# Nanobody variants against a bacterial DUF4440 domain-containing protein

The target was a bacterial DUF4440 domain-containing protein: MHSDTVKQQLIQLEQLLVQPATRLSAELLNRYLADDFYEIGASGRCFGKADVLERQPTEAPPVITQQDFECRVLADGLAQLTYRATIQRADDNSPSYSVRSSLYRFDGEKWQMVFHQGTACNPF

The starting nanobody, numbered sequentially along its chain, was: EVQLVESGGGLVQPGRSLTLSCAASGFISRAKAVGWYRQAPGKQRELVAAIIFGDIVYADSVKGRFTISRDNAKNSIYLQMNSLRPEDTALYYCAAFDLPPVITYWGQGTQVTVSS

Structure prediction before any mutation:
């Protein structure tokens, strides 16, 4: 599998997973998050797949901008996607900035996110 | 700017069929993800069906009864709903996912009511 093709597939999947419409759907989350999915939030809190599926929707979801994607194929069927994110909440003039890392595993049919971590950073 | 307009809703008896249409202005032929969602009174909006990167995903409650399709020439998305049940009563929304930029566009919805 060519790494540029994998990069484009994972960027699209990362962008899909931040969509408000996707977060309303257990079916989409179940399809694209691995059963062993694990997340470390920018605050240091840890979440599993059950926590994501139980998350209540917000009245005003934040606007998330993602940029500077890089992809590393670490092994057959295992890749890392890194990028920078800006999160703008409706009730806040001051956006937050973070660097993100996601690990994806190919299950023979599709890629699923296995791990996500956000780290707060200076504005970019 | 993308605008989505749903049509085809109405009052139908249980067991009957309806076809919902979603007409788009702009980019729908390039959208990598499109879908139908529904919201019943007092409940949260939920997925009904989606076309994601060429793959089709259905909610378990509608599998085998509903069919999503798209017609890029008409810039439209369709939902064929067969064997309708009272629990399918909801406001049905069309959605399109614009992947650069990361934006979800919603229509204003079309009401489907399944009642004797």
């Amino acid at each position: 599998m060519h790494s540029d093709t994998v990069k484009q597939q994972l960027i699209q999947l990362e962008q899909l997973l931040v969509q408000p419409a996707t977060r309303l759907s257990a079916e989409l989350l179940n399809r694209y998050l691995a059963d062993d999915f694990y997340e470390i939030g920018a605050s240091g809190r840890c979440f599993g797949k059950a926590d994501v599926l139980e998350r209540q929707p917000t009245e005003a979801p934040p606007v998330i901008t993602q940029q500077d994607f890089e992809c590393r194929v670490l092994a057959d069927g295992l890749a890392q996607l890194t990028y920078r994110a800006t999160i703008q909440r409706a009730d806040d003039n001051s956006p937050s900035y973070s660097v993100r890392s996601s690990l994806y595993r190919f299950d023979g049919e599709k890629w699923q996110m296995v791990f996500h971590q956000g780290t707060a950073c200076n504005p970019f | 700017e993308v605008q989505l307009v749903e049509s085809g809703g109405g009052l139908v008896q249980p067991g009957r069929s309806l076809t919902l249409s979603c007409a788009a202005s702009g980019f729908i032929s390039r959208a990598k993800a499109v879908g139908w969602y529904r919201q019943a009174p007092g409940k949260q909006r939920e997925l009904v069906a989606a076309i994601i990167f060429g793959d089709i995903v259905y909610a378990d409650s509608v599998k085998g009864r509903f069919t999503i399709s798209r017609d890029n020439a008409k810039n439209s998305i369709y939902l064929q709903m067969n064997s309708l049940r009272p629990e399918d009563t909801a406001l049905y929304y069309c959605a399109a996912f614009d992947l650069p930029p990361v934006i979800t566009y919603w229509g204003q919805g079309t009401q489907v009511t399944v009642s004797s």

All structures and binding changes described here are a model's predictions, not experimental observations.

Design 1. F97T, in CDR3, scored below the starting nanobody, which remained the working design. The phenylalanine had rested against target L16 and A21, whereas the threonine variant could not be placed with confidence. A small, partly polar side chain probably covered this nonpolar patch less well.

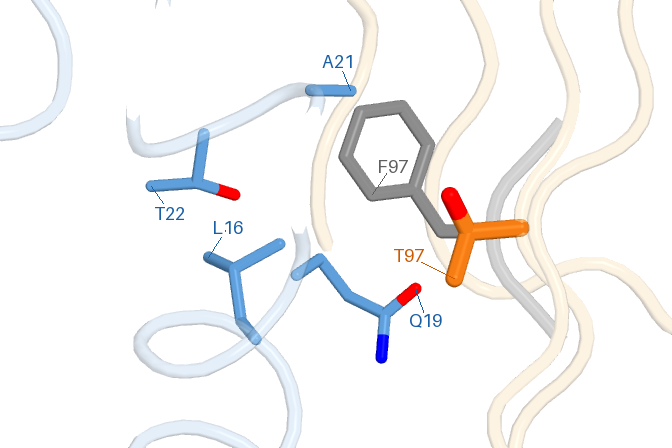
F97T near target L16, Q19, A21 and T22, with the old side chain gray, the new one orange and target residues blue. Each close-up shows one of several predicted models, with close polar atoms joined by dashes; a bond that most other predictions lack is treated as absent in the text.

Design 2. With T104L, also in CDR3, computed binding went down. The threonine had hydrogen-bonded to target Q19 through both its backbone and its side chain. The variant had no reliable pose, but leucine lacks a hydroxyl, so losing the side-chain bond was a plausible cost.

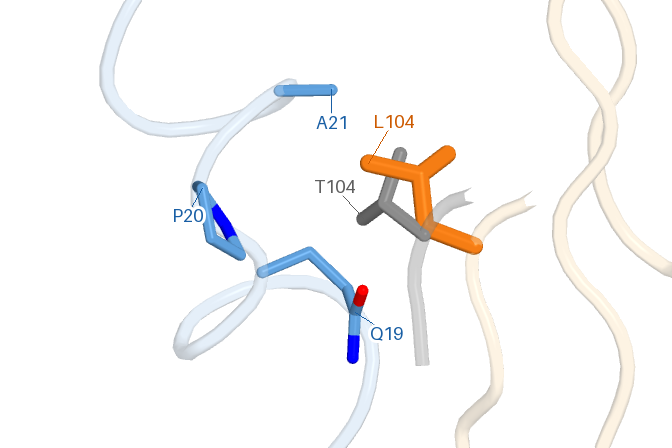
T104L beside target Q19, P20 and A21.

Design 3. F97R ranked worse than the working design. The model could not settle how this variant sat on the target. Arginine has the length that threonine lacks, so the two results suggested that target L16 and A21 needed a nonpolar partner and that reach alone was not enough.

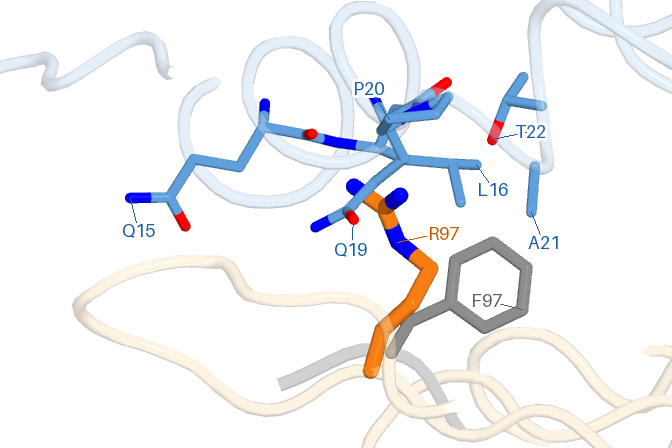
F97R laid onto the earlier pose, among target residues including L16, Q19 and A21.

Design 4. I52P, in CDR2, was predicted to stabilize the complex and was carried forward. Proline touched target L16 and Y32, just as isoleucine had. Around it, binder L47 gained contact with target E27, binder A50 with target L28 and binder D55 with target R31, while binder L99 lost target Q12. The compact, rigid ring may have let CDR2 sit closer while keeping the site nonpolar.

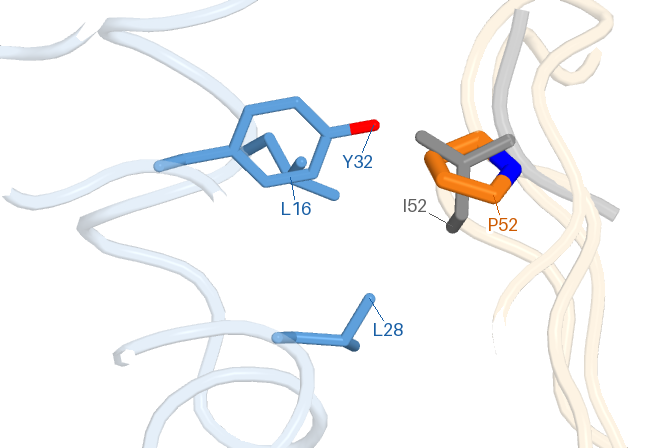
I52P with target L16, L28 and Y32.

Design 5. P52D scored far below the new working design. The proline had lain against target L16 and Y32, and no trustworthy placement emerged for the aspartate. A carboxylate there would probably have to shed water with little compensation from its largely hydrophobic neighbors.

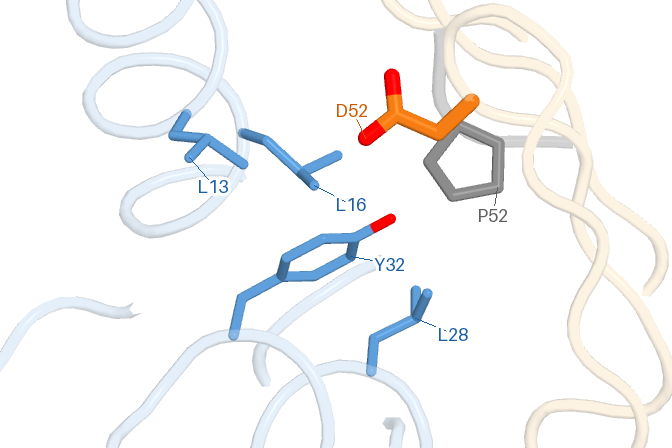
P52D superimposed on the earlier pose, with target L13, L16, L28 and Y32.

Design 6. A50S, in CDR2, was predicted to destabilize the complex. Serine kept the alanine's contact with target L28, and binder P52 now reached that leucine too, but binder V102 lost a backbone hydrogen bond to target I64. Either that distant loss or a hydroxyl set against a leucine could have been responsible.

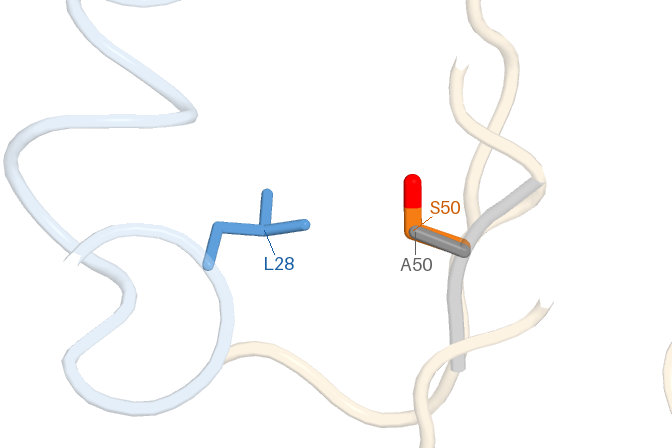
A50S next to target L28.

Design 7. Computed binding went down sharply with F97E. In the working design the ring lay against target L16, Q19 and A21, while the glutamate's position was uncertain. Polar, positive and negative replacements had now all fallen short, which pointed to hydrophobic packing as the job of this residue.

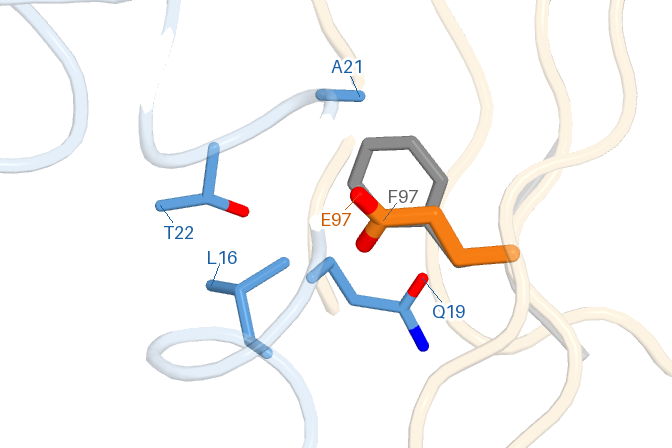
F97E laid onto the earlier pose, with target L16, Q19, A21 and T22.

Design 8. A59Y, in CDR2, ranked worse. The alanine had only grazed target E27, and the tyrosine made fuller contact with it. Binder L47 lost its own contact with that glutamate, though, while binder L99 picked up target Q15. The ring may simply have displaced a useful neighbor.

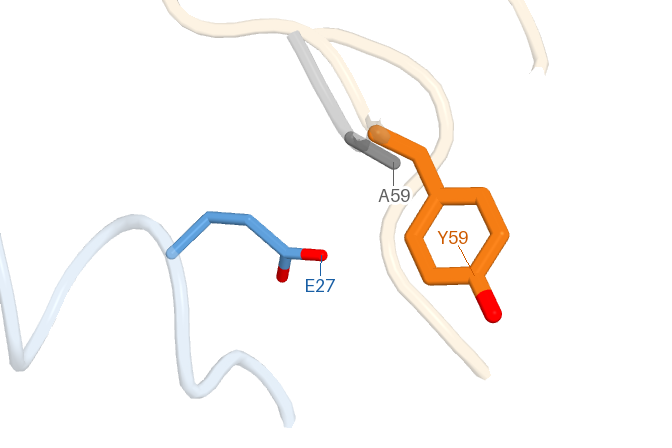
A59Y beside target E27.

Design 9. D55Y, in CDR2, was predicted to destabilize the complex severely. The aspartate had leaned on target R31, formed a salt bridge with it and hydrogen-bonded to target Y32. The variant gave no dependable structure, but a neutral tyrosine cannot pair charges with arginine, and its bulk may have added to the penalty.

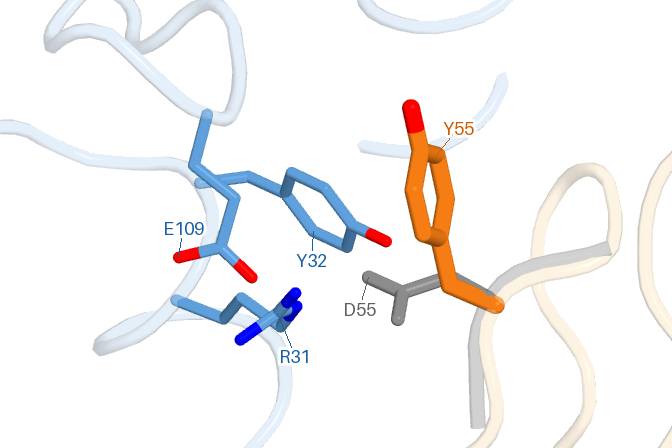
D55Y overlaid on the earlier pose, with target R31, Y32 and E109.

Design 10. V57W, in the same loop, scored far below the working design. Valine had fitted against target E27 and L28, and the binding geometry with tryptophan was unresolved. Both side chains are hydrophobic, so the likelier problem was size, with too little room for an indole against this helix.

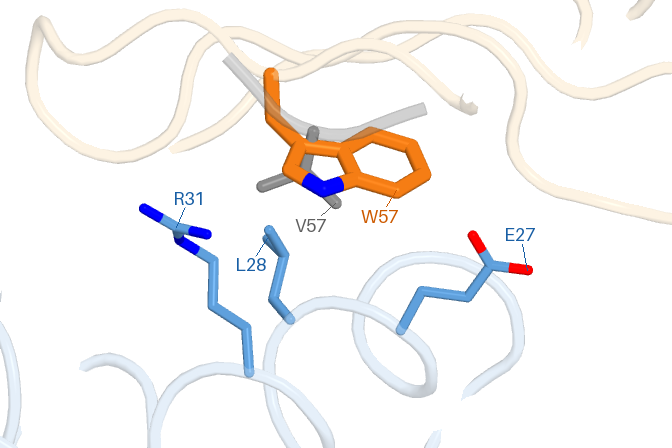
V57W with target E27, L28 and R31.

Design 11. P52K ranked far worse. Proline's contacts with target L16 and Y32 gave way to a complex that could not be modelled confidently. Since aspartate had also done badly, the site appeared to disfavor charge of either sign, and both mutations also gave up proline's restraint on the backbone.

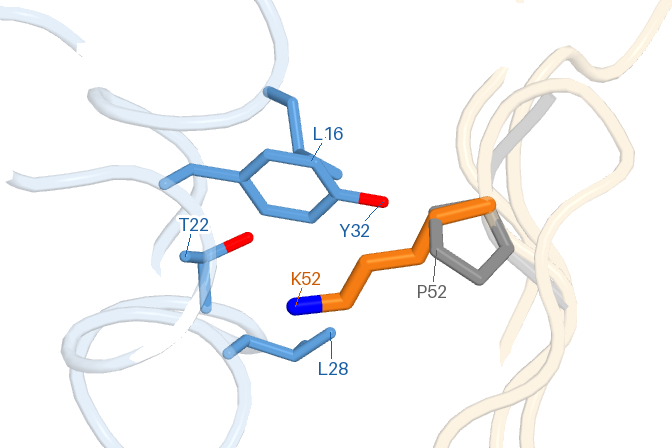
P52K placed on the earlier pose, with target L16, T22, L28 and Y32.

Design 12. V102F, in CDR3, left computed binding about the same and was not kept. Valine had touched target V18, Q19 and I64, with a backbone-to-backbone hydrogen bond to I64. Phenylalanine instead lay against target Q15 and bonded through its backbone to target Q19. The two arrangements seemed to be a roughly even trade.

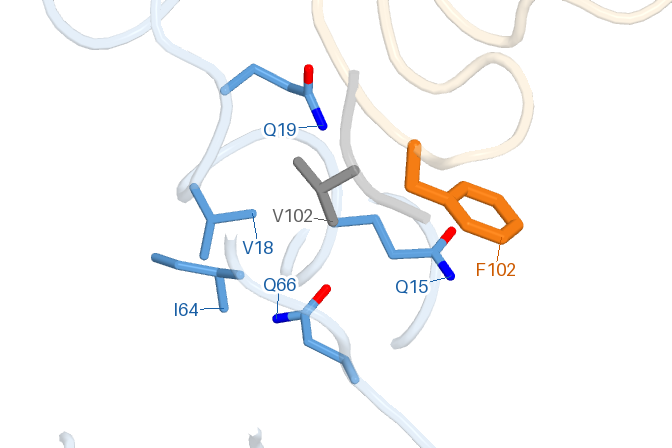
V102F among target Q15, V18, Q19, I64 and Q66.

Design 13. With F53N, in CDR2, computed binding dropped steeply. The ring had spanned target Q12, L13 and L16, which asparagine only brushed. Contact with target L28 also passed from binder A50 to binder P52. The short amide most likely left too much of this helical face uncovered.

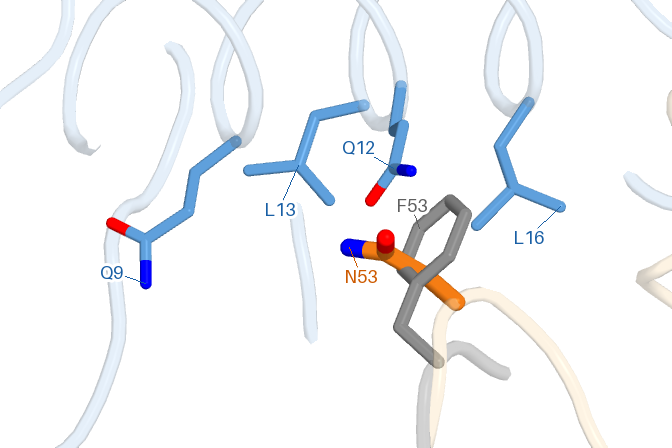
F53N facing target Q9, Q12, L13 and L16.

Design 14. T104L, now made on the design carrying I52P, again ranked worse. Leucine kept the contact with target A21 but lost the hydrogen bonds to target Q19. Binder F97 exchanged target A21 for Q15, and binder A50 and V102 lost target L28 and V18, respectively. This supported the idea that threonine's polar bonds helped to seat CDR3.

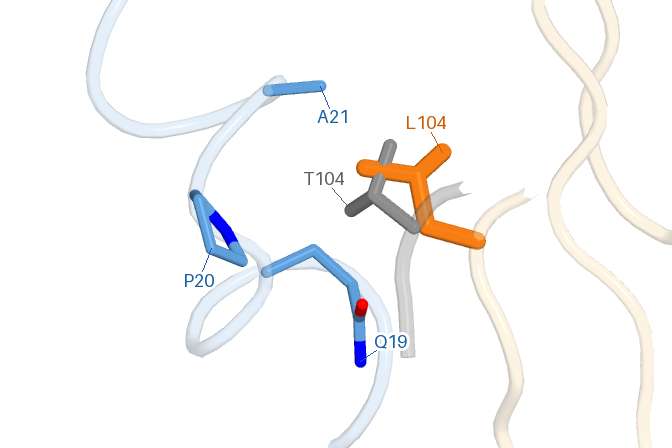
T104L with target Q19, P20 and A21.

Design 15. G54S, in CDR2, scored above the working design and was adopted. Neither glycine nor serine made a lasting contact with the target, but binder P52 gained target L28 and binder L99 gained target Q15. Any benefit was presumably indirect, perhaps because serine narrows the range of shapes the loop can take.

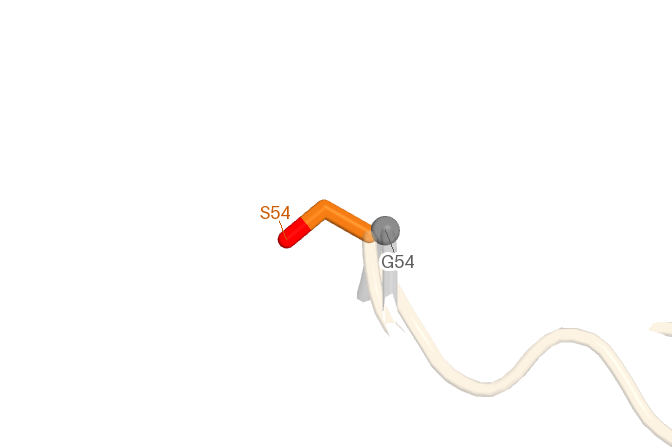
G54S, with no target residue near enough to be drawn.

Design 16. Computed binding went up greatly with P101R, in CDR3, and the mutation joined the working design. Arginine, like proline, only skimmed target I64, so its own contacts did not explain the gain. Binder L99 added contacts with target Q12 and L16, while binder D55 lost its packing against target R31 and binder T104 lost a hydrogen bond to the backbone of target A21. Removing the proline may have freed the loop to seat its leucine more fully.

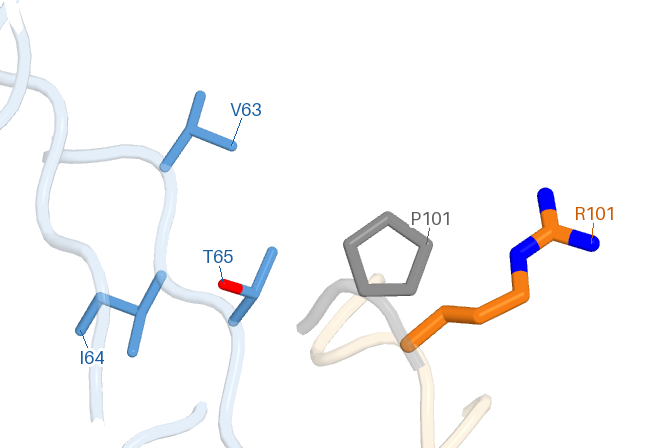
P101R near target V63, I64 and T65.

Design 17. A33V, in CDR1, ranked about level with the working design and was not carried forward. Valine pressed against target L16, which alanine had hardly reached, and binder K32 gained contact with target Q12. The extra packing brought no clear benefit, possibly because other binder residues already covered that surface.

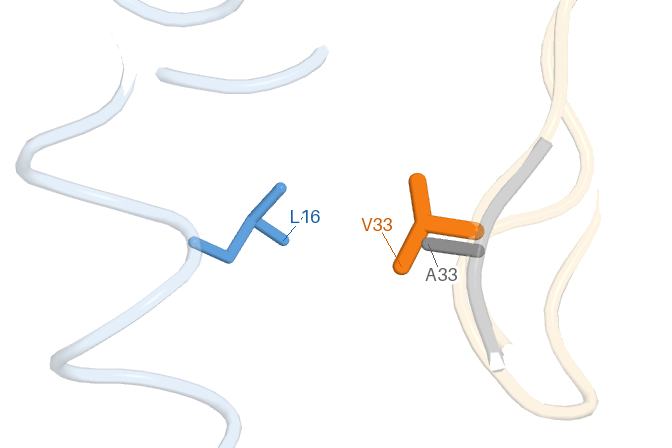
A33V beside target L16.

Design 18. L99Q, in CDR3, was predicted to destabilize the complex strongly. Leucine had nestled among target Q12, Q15, L16 and Q19. Glutamine replaced all of that with a hydrogen bond to target Q15, and binder V57 lost contact with target R31. The polar bond apparently could not repay the lost packing, even on a surface rich in glutamine.

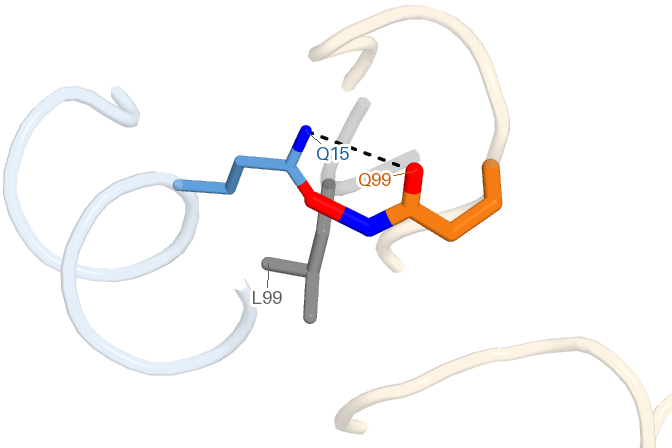
L99Q with target Q15, the old binder laid onto the new pose.

The best design overall was design 16, which carried I52P, G54S and P101R. It ranked far better than the start and had a confidently predicted interface.

Its sequence was: EVQLVESGGGLVQPGRSLTLSCAASGFISRAKAVGWYRQAPGKQRELVAAIPFSDIVYADSVKGRFTISRDNAKNSIYLQMNSLRPEDTALYYCAAFDLPRVITYWGQGTQVTVSS

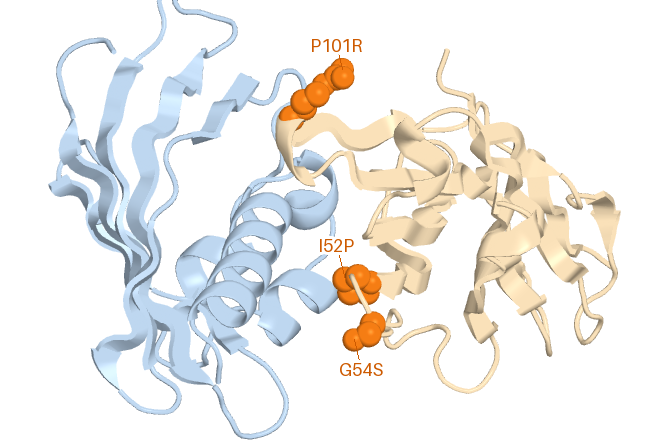
The whole final complex, with the target pale blue, the binder pale orange and side chains that differ from the start as orange spheres.

Taken together, the predictions favored nonpolar cover over target L16 and its neighbors, supplied by aromatic rings at binder positions 53 and 97, leucine at 99 and a compact proline at 52. They favored polar groups where the target offered a specific partner: binder D55 for target R31 and Y32, and binder T104 for target Q19. Near target E27 and L28, the small nonpolar binder residues A50, V57 and A59 did better than their replacements. Framework residues Y37, Q44, L47 and W106 also met the target, but were never varied.

The predictions also favored serine at binder position 54 and arginine at 101, probably through loop shape, while positions 33 and 102 accepted larger hydrophobic residues without gain. The changes to avoid in the binder were charge at 52 or 97, polar replacements at 50, 53, 97 or 99, large aromatics at 55, 57 or 59, and a leucine in place of the hydrogen-bonding threonine at 104.